The target is a DUF222 domain-containing protein from Cryobacterium sp. MLB-32, and the binder is a nanobody, with both chains numbered sequentially from the first residue shown.

Target sequence: MTDAGLLAVADAVFASGRRLDALKAQVAGQLQDRFEHDSGPHSISARTGNRNAAAALTDIGHISMAEAGRLCRVGAATKPRRSLIGEALPPEYSEVAEALAAGALTVDSALYITANLTQAAPRATTDDMIAAEKELVEFAATNPVDSVRKLSVRYRDALDVDGVEPREEVLVSRRALTRLVQPNGMKRYILDADPVLAAFLDTA

Starting nanobody: QVQLQESGGGLVQAGGSLRLSCAASGNTFSINELGWYRQAPGKEREFVAAIDRSGSPNYADSVKGRFTISRDNAKNTVYLQMNSLKPEDTAVYYCASESGDYWGQGTQVTVSS

Modelled complex:
């Protein structure tokens, strides 16, 4: 097997793994719904003897509680939704859901994106949240999870403005990082907080 | 995590009016649609009205023309204006989000004949 052949096999194997992990997150989200909405002697809790979906996943999948928890959180953030009249609605994080299903994201990247954006949500506009999600998903499709984590934290911090008008250029520079998540008319610069970028920020 | 809080229920005579409110708090980004269900004693919970983020309403046939749902996105609050109330409108009214993900505690509406 050539070096190029081995790399092609690795690419295919990891792509298939991402699609399987997306299915695990989907199952986790469905189990969580059932644990939250079922009660009584025929409930999924009574049938399995488990208190919650994460516990059930450790039993079924022989995985850690931490991994089960991550699957449940991503599953909840990306599950399909229905209107009150039964029509389809997009998931809470529809760009993450689409990219996960396509095998473009790992579950860990999806978790970093959704968890950090959720922390900012009480103080962010819906439009800024949507733009941030799209930019983070585009980045995560071609970058390793540690980079996705760092960028997601910076988006969270940029979105979590304490109520000061965004016209201030220092806050707008951090809010411009937020506005930079609007790719259709805004360019942004993602500043990774590694030692090189931190030194740059300190001298700017 | 979202909390839904209903208000505005009470006792009213047939033909009267009430306005219900449902205020959402917490991660309101997670909510696309808010609406109302009602449950009379001994009956199944039934859909009344809903409104999505864009302001597009939907109504059950039994309330069309009498009830109006509206939304104030700045306050994360939906309103149900109930006019021409009938005794069969008597129920506990629940605020709910899409998929049934979040529910309020319910507010009693009683329409006397």
């Amino acid at each position: 097997m050539t070096d190029a052949g081995l790399l092609a096999v690795a690419d295919a194997v990891f792509a298939s793994g991402r699609r399987l992990d997306a299915l695990k997150a989907q199952v986790a989200g469905q189990l969580q719904d059932r644990f939250e909405h079922d009660s009584g002697p025929h409930s999924i809790s009574a049938r399995t003897g488990n208190r919650n979906a994460a516990a059930a996943l450790t039993d079924i999948g022989h995985i850690s509680m931490a991994e089960a928890g991550r699957l449940c959180r991503v599953g909840a953030a990306t599950k399909p939704r229905r209107s009150l009249i039964g029509e389809a609605l997009p998931p809470e994080y529809s760009e993450v859901a689409e990219a996960l299903a396509a095998g473009a994201l790992t579950v860990d990247s999806a978790l970093y994106i959704t968890a950090n954006l959720t922390q900012a949500a009480p103080r962010a506009t819906t439009d800024d949240m949507i733009a941030a999600e799209k930019e983070l998903v585009e980045f995560a499709a071609t970058n390793p999870v540690d980079s996705v984590r760092k960028l997601s934290v910076r988006y969270r911090d940029a979105l979590d403005v304490d109520g000061v008008e965004p016209r201030e250029e220092v806050l707008v520079s951090r809010r411009a990082l937020t506005r930079l998540v609007q790719p259709n008319g805004m360019k942004r610069y993602i500043l990774d907080a590694d030692p090189v970028l931190a030194a740059f920020l300190d001298t700017a | 995590q979202v909390q839904l809080q209903e208000s505005g229920g009470g006792l009213v005579q047939a033909g009267g009016s009430l306005r219900l409110s449902c205020a959402a708090s917490g991660n309101t980004f997670s909510i696309n649609e808010l609406g109302w269900y009602r449950q009379a004693p001994g009956k199944e919970r039934e859909f009344v009205a809903a409104i999505d983020r864009s302001g597009s309403p939907n109504y059950a046939d039994s309330v069309k023309g009498r009830f109006t749902i509206s939304r104030d996105n700045a306050k994360n609050t939906v309103y149900l204006q109930m006019n021409s109330l009938k005794p069969e409108d008597t129920a506990v009214y629940y605020c709910a989000s899409e998929s049934g993900d979040y529910w309020g505690q319910g507010t009693q509406v009683t329409v006397s004949s």

Everything reported here, structures and outcomes alike, comes from computer prediction judged at the binding interface; none of it has been measured.

### F29S with S30T

Q: Would ordering F29S together with S30T give me a better binder than I have now?

A: No, a much worse binder is predicted, so neither swap is kept. Both residues sit in CDR1. In the starting design, F29 rests against the target's E92, Y93, T126 and M129, while the backbone of S30 hydrogen-bonds to R81 and its side chain lies against E92. The candidate has no pose reliable enough to read new contacts from. A likely reason is that serine, small and polar, cannot replace the broad greasy surface of phenylalanine. S30T is not tested alone, so its share is unknown.

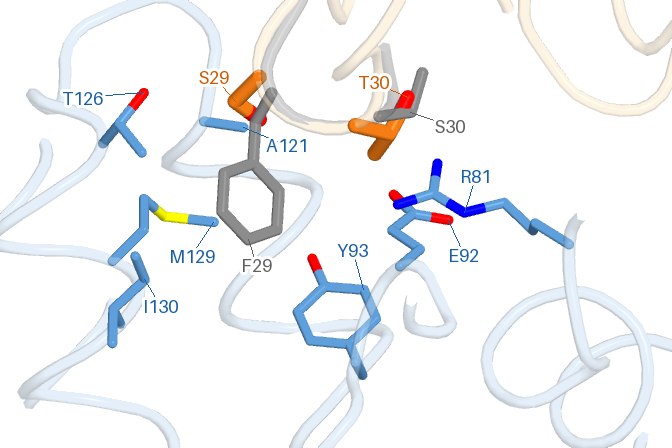
F29S and S30T laid onto the earlier pose, with the old side chains gray, the new ones orange and target residues including E92, Y93, T126 and M129 blue. In every panel, a dashed line is a polar contact in that particular model; some don't hold up in repeat predictions, and the text doesn't count them.

### D52L

Q: I hope you don't mind my asking, but does D52L reduce how well the binder holds onto the target?

A: No, the hold is predicted to become firmer, and D52L is carried forward. D52, in CDR2, has no steady contact with the target. As leucine, it settles against the target's L89, and the binder's A96 in CDR3 also picks up contact with L84. The probable reason is simple: a greasy side chain suits a greasy neighbor better than a charged one does.

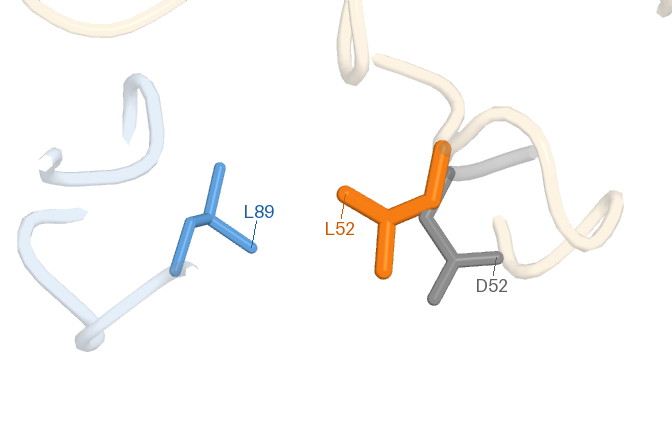
D52L in CDR2, shown beside the target's L89.

### N27S with G35L

Q: Following N27S and G35L, how does the binder compare with the best design so far in its binding to the target?

A: It is predicted to bind far worse, and both swaps are dropped. N27, in CDR1, hydrogen-bonds to the target's E92 in the starting design; G35, at the far end of the same loop, only grazes L84. No trustworthy pose emerges for the candidate, so the contacts cannot explain the loss. Leucine is much bulkier than glycine and may be hard to fit at position 35, but the pair does not show which swap does the harm.

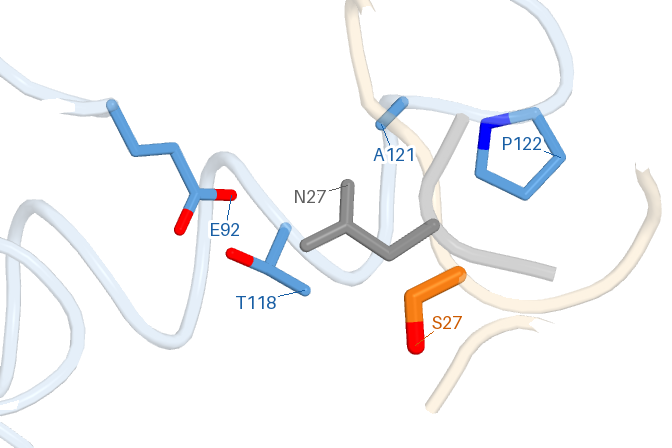
N27S, from the candidate that also carries G35L, laid onto the earlier pose near the target's E92, T118, A121 and P122.

### N32Y with G100F

Q: What consequence does N32Y, paired with G100F, have for the binding of the binder to the target?

A: Binding is predicted to become stronger, and both swaps are carried forward. N32 in CDR1 makes only passing contact with the target's R81, L89 and P90; as tyrosine it lies firmly against L89 and P90. G100 in CDR3 just brushes L84, and as phenylalanine it presses against it. L52 gives up its contact with L89 in the process. Two larger aromatic side chains plausibly cover more of this greasy surface, though the credit cannot be divided between them.

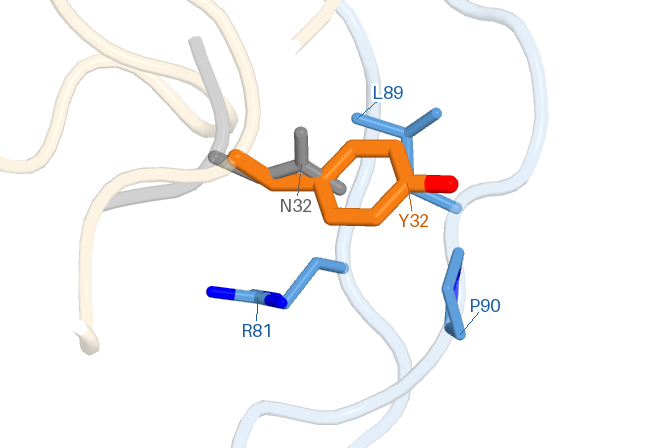
N32Y in CDR1, with the target's R81, L89 and P90.

### F29M with R53S

Q: Does the variant with F29M and R53S represent an improvement in binding to the target?

A: No, a large regression is predicted, and F29 and R53 both stay. Methionine at 29 loses the contacts with the target's E92, Y93, T126 and M129 and touches A121 instead. In CDR2, R53 lies against T126 although its positive charge is near that of R81; serine there reaches nothing steadily. Methionine is greasy but not aromatic, which may be part of the problem, yet the loss of the arginine could contribute too.

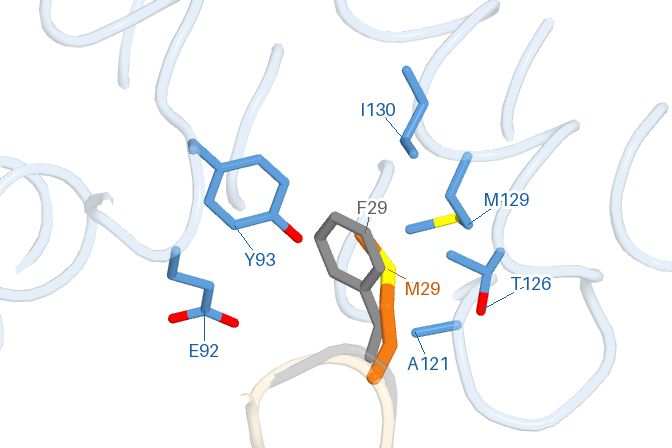
F29M in CDR1, with the target's E92, Y93, A121, T126 and M129 nearby.

### Y32R with R53Y

Q: Would ordering Y32R along with R53Y give me a better binder than I have now?

A: No, a worse binder is predicted, and the best design so far is unchanged. Y32 leaves the target's L89 and P90. The arginine replacing it lies against R81 and hydrogen-bonds to the backbone of E92. Y53 keeps the contact with T126 that R53 had. The new hydrogen bond evidently does not make up the difference, perhaps because R32 puts a positive charge beside the positive R81. With two swaps made together, that remains a suggestion.

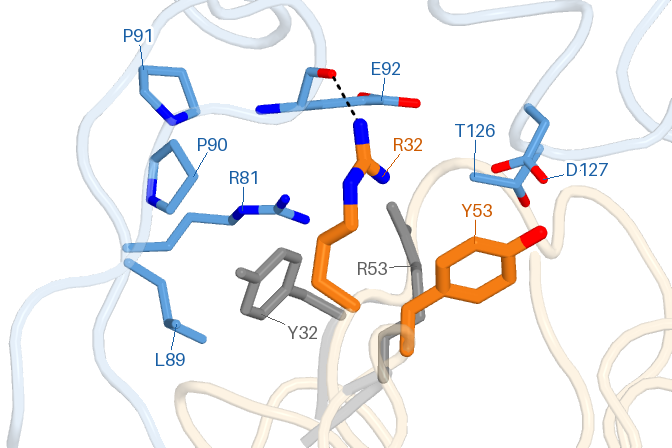
Y32R and R53Y, with target residues including R81, L89, P90, E92 and T126.

### S99D

Q: I hope you don't mind my asking, but does S99D reduce how well the binder holds onto the target?

A: Yes, the hold is predicted to be greatly reduced, so S99 stays for now. This CDR3 residue pairs backbone to backbone with the target's R82, and its side chain also hydrogen-bonds to the backbone of R82. With aspartate the pose is no longer dependable, so the fate of those bonds is unclear. One possible reason is charge within the binder: D99 sits directly beside the acidic E98, and two neighboring negative charges repel.

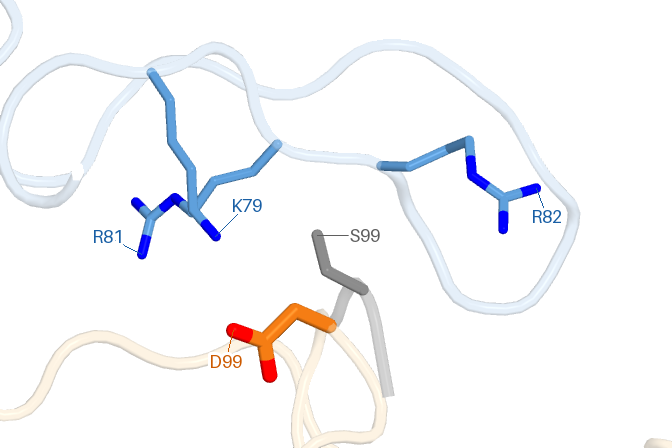
S99D laid onto the earlier pose, near the target's K79, R81 and R82.

### R53I with F100A

Q: Following R53I and F100A, how does the binder compare with the best design so far in its binding to the target?

A: It is predicted to bind worse, and neither swap is kept. I53 loses the arginine's contact with the target's T126 and finds no steady replacement. A100 only skims H37 and L84, where F100 had pressed against L84. Alanine is probably just too small to cover that leucine. Both positions lose contact, so the decline cannot be pinned on either one.

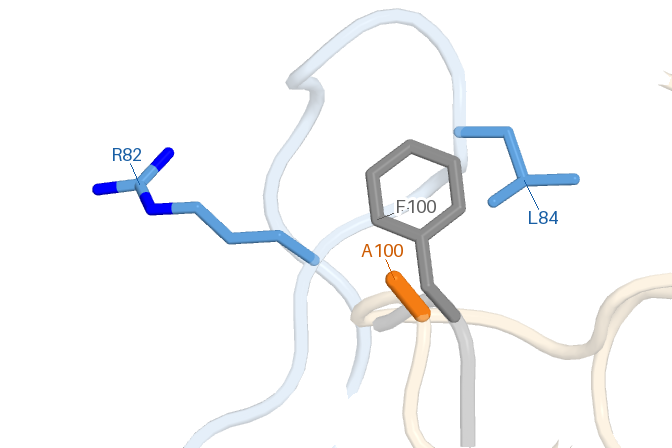
F100A in CDR3, with the target's R82 and L84.

### G26A with N58Y

Q: What consequence do G26A and N58Y have for the binding of the binder to the target?

A: Binding is predicted to become much weaker, and both swaps are dropped. Position 26, at the start of CDR1, has no steady contact before or after. At 58, in CDR2, tyrosine presses against the target's I85, which asparagine only grazes. Yet the whole binder shifts, and A50 loses its contact with L84. The improved local contact does not account for so large a loss, and the contacts do not show which swap moves the pose.

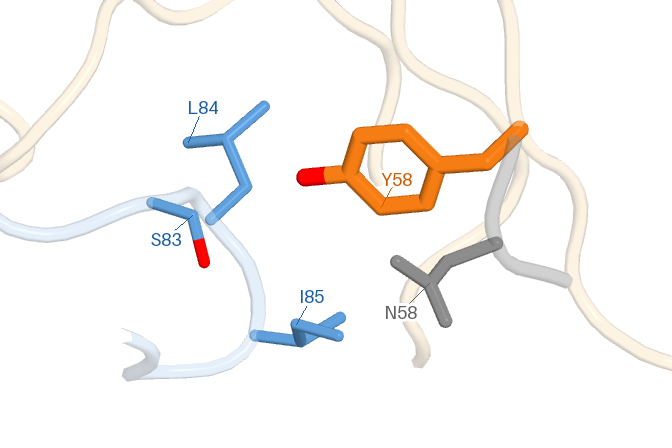
N58Y in CDR2, beside the target's S83, L84 and I85.

### F29Y with Y32P

Q: Does the variant with F29Y and Y32P represent an improvement in binding to the target?

A: No, a large regression is predicted, and F29 and Y32 remain. F29 covers the target's E92, Y93, T126 and M129, while Y32 rests against L89 and P90. The candidate's pose is too uncertain to say what replaces those contacts. Proline is smaller than tyrosine and not aromatic, so it probably covers less of the surface. Tyrosine at 29 keeps the aromatic ring but adds a polar hydroxyl; whether that matters cannot be separated from the proline.

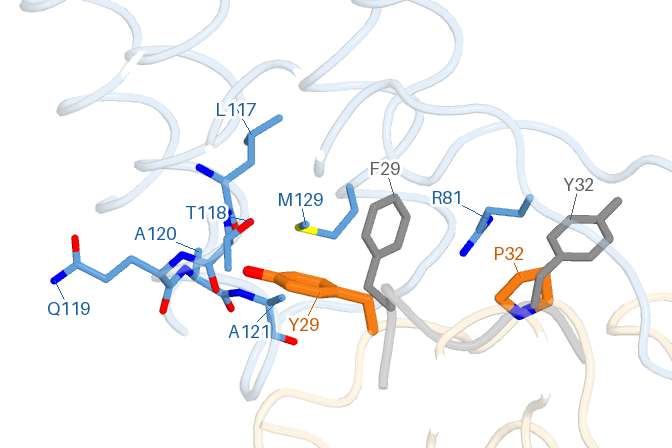
F29Y and Y32P laid onto the earlier pose, with target residues including R81, T118, A121 and M129.

### G26Y with N27L

Q: Would ordering G26Y and N27L together give me a better binder than I have now?

A: No, a much worse binder is predicted, and both swaps are left out. N27 lightly touches the target's E92, T118 and A121; L27 has no steady contact, and neither does Y26. The pose shifts. Y32 gains a hydrogen bond to R81 and E33 gains one to S83, but F29 comes away from Y93 and M129, and the backbone of S30 loses its hydrogen bond to R81. The new polar contacts apparently do not repay what is lost around F29.

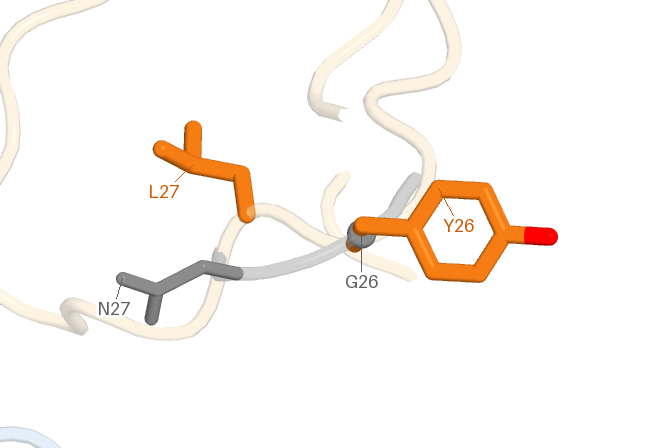
G26Y and N27L in the shifted pose, where no target residue lies close enough to be drawn.

### E98I

Q: I hope you don't mind my asking, but does E98I reduce how well the binder holds onto the target?

A: Yes, the hold is predicted to be greatly reduced, and E98 stays. This CDR3 glutamate forms a salt bridge with the target's R81 and also lies against L89. Isoleucine has no charge and cannot hydrogen-bond through its side chain, so it offers R81 nothing polar in return, which is the likely reason. No dependable pose is available to show where it goes.

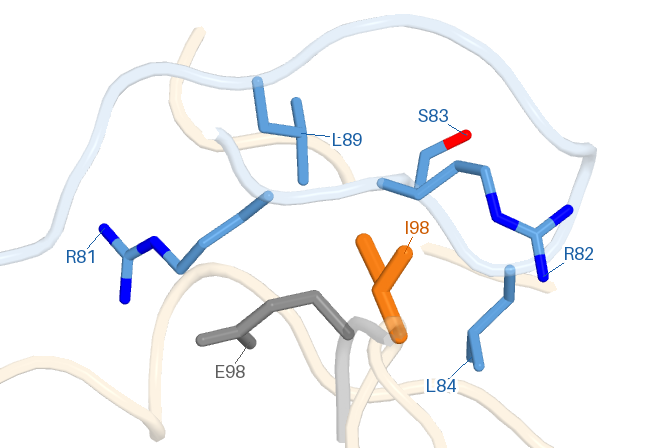
E98I laid onto the earlier pose, near the target's R81, R82, L84 and L89.

### F29L

Q: Following F29L, how does the binder compare with the best design so far in its binding to the target?

A: It is predicted to bind far worse, and F29 is retained. This swap is made alone, so the effect belongs to position 29. Leucine barely reaches the target's A121 and loses E92, Y93, T126 and M129. Since leucine is also greasy, greasiness alone seems insufficient here; the larger, aromatic side chain appears to matter.

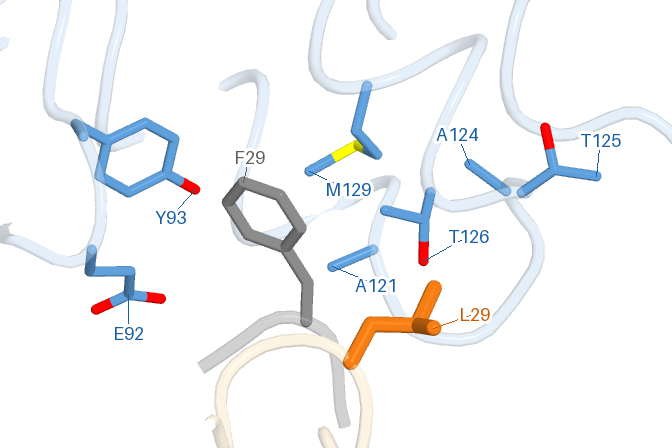
F29L in CDR1, with target residues including E92, Y93, A121, T126 and M129.

### F29I with Y32R

Q: What consequence does F29I, joined with Y32R, have for the binding of the binder to the target?

A: Binding is predicted to become much weaker, and neither swap is kept. I29 touches only the target's A121. R32 keeps P90 and hydrogen-bonds to the backbones of P91 and E92, but gives up L89, and A96 loses L84. Isoleucine, like leucine, is smaller than phenylalanine and lacks its ring, which probably explains part of the drop.

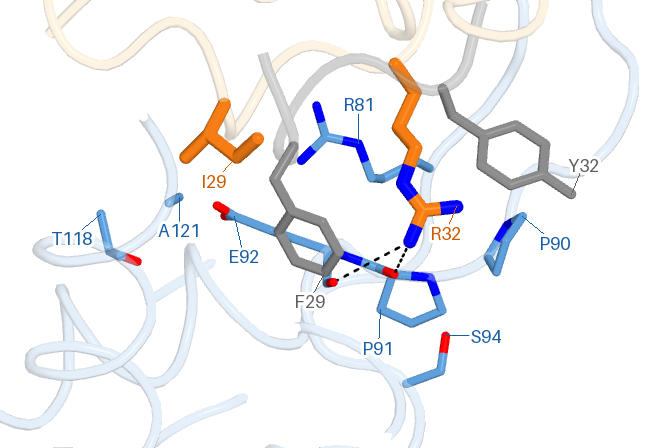
F29I and Y32R, with target residues including R81, P90, P91, E92 and A121.

### E98Q with S99D

Q: Does the variant with E98Q and S99D represent an improvement in binding to the target?

A: Yes, an improvement is predicted, and both swaps are carried forward. Q98 still lies against the target's R81 and L89, without the salt bridge. D99 keeps both kinds of hydrogen bond to R82 and adds contact with R81, while A50 loses L84. S99D did badly beside E98, so the partner matters. Perhaps neutral glutamine removes the clash of neighboring charges while D99 still offers R81 a negative one. E98Q alone is untested.

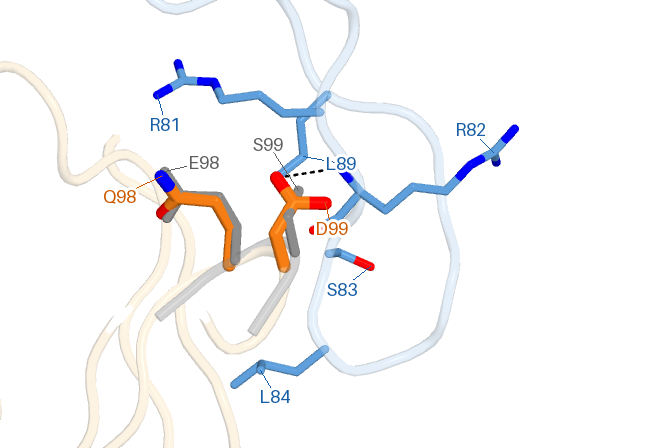
E98Q and S99D in CDR3, with the target's R81, R82, S83, L84 and L89.

### Y32S with D99E

Q: Would ordering Y32S and D99E give me a better binder than I have now?

A: No, a worse binder is predicted, and Y32 and D99 stay. E99 keeps the hydrogen bonds to the target's R82 and gains a salt bridge with K79. S32 hydrogen-bonds to R81 but abandons L89 and P90, and Q98 loses R81. Serine is probably too small to cover what tyrosine did, though the part played by D99E is not isolated.

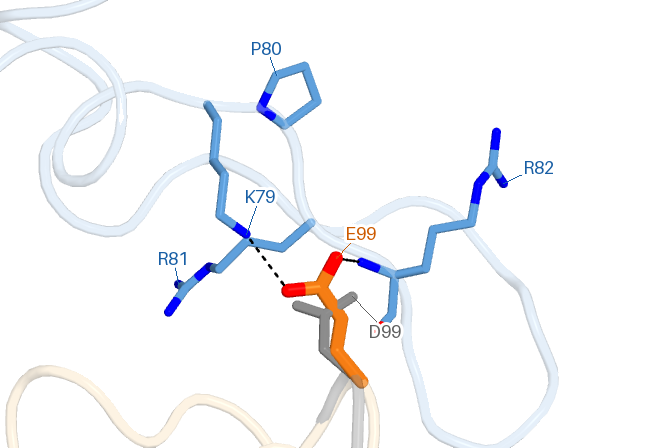
D99E in CDR3, near the target's K79, P80, R81 and R82.

### E33Y with S97D

Q: I hope you don't mind my asking, but do E33Y and S97D reduce how well the binder holds onto the target?

A: Yes, the hold is predicted to be reduced, and both swaps are dropped. E33 in CDR1 lies against the target's S83 and L84 and hydrogen-bonds to the backbone of L84. In the candidate the binder adopts a different pose, with Y33 against R154, and D97 has no steady contact. Tyrosine lacks glutamate's charge, but with the whole pose changed, the contacts cannot say which swap is responsible.

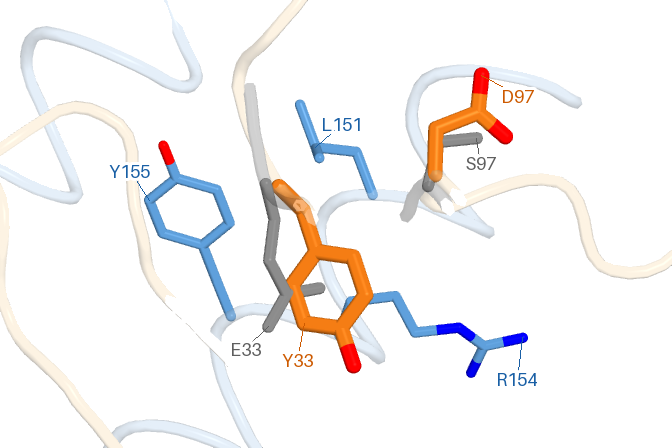
E33Y and S97D in the changed pose, with the target's L151, R154 and Y155.

### The best design and what this target wants

The overall best is the candidate that brought in E98Q and S99D, on top of D52L, N32Y and G100F. It is predicted to bind far better than the starting nanobody.

Final nanobody: QVQLQESGGGLVQAGGSLRLSCAASGNTFSIYELGWYRQAPGKEREFVAAILRSGSPNYADSVKGRFTISRDNAKNTVYLQMNSLKPEDTAVYYCASQDFDYWGQGTQVTVSS

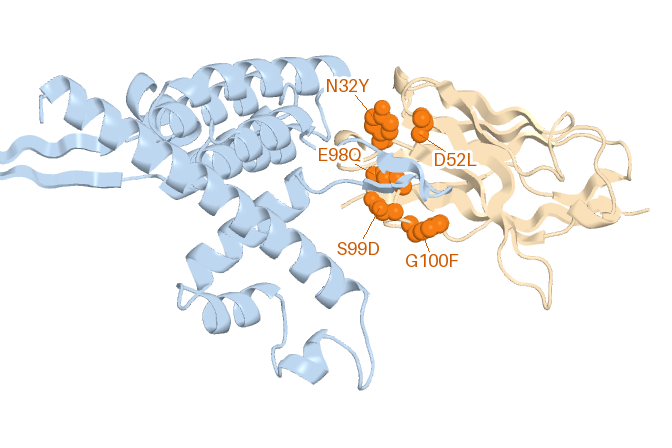
The whole final complex, with the target pale blue, the binder pale orange and the side chains that differ from the start as orange spheres.

The predictions favor a binder that covers the target's greasy patches and answers its positive charges. Position 29 wants phenylalanine: every replacement tried there accompanies a large predicted loss, and leucine shows it alone. Position 32 favors tyrosine against L89 and P90 over arginine, proline or serine, though each was tried with another swap. Leucine at 52 helps by itself. Phenylalanine at 100 looks useful over L84, but it was never isolated.

Near R81 and R82, the predictions favor glutamine at 98 with aspartate at 99 as a pair. Aspartate beside E98 fares badly, as does isoleucine at 98. Keeping N27, E33 and R53 is the cautious choice, since no swap there came with a gain, though none was tested alone. Best avoided are small or non-aromatic side chains at 29, and trades that win one polar contact by uncovering L89 and P90.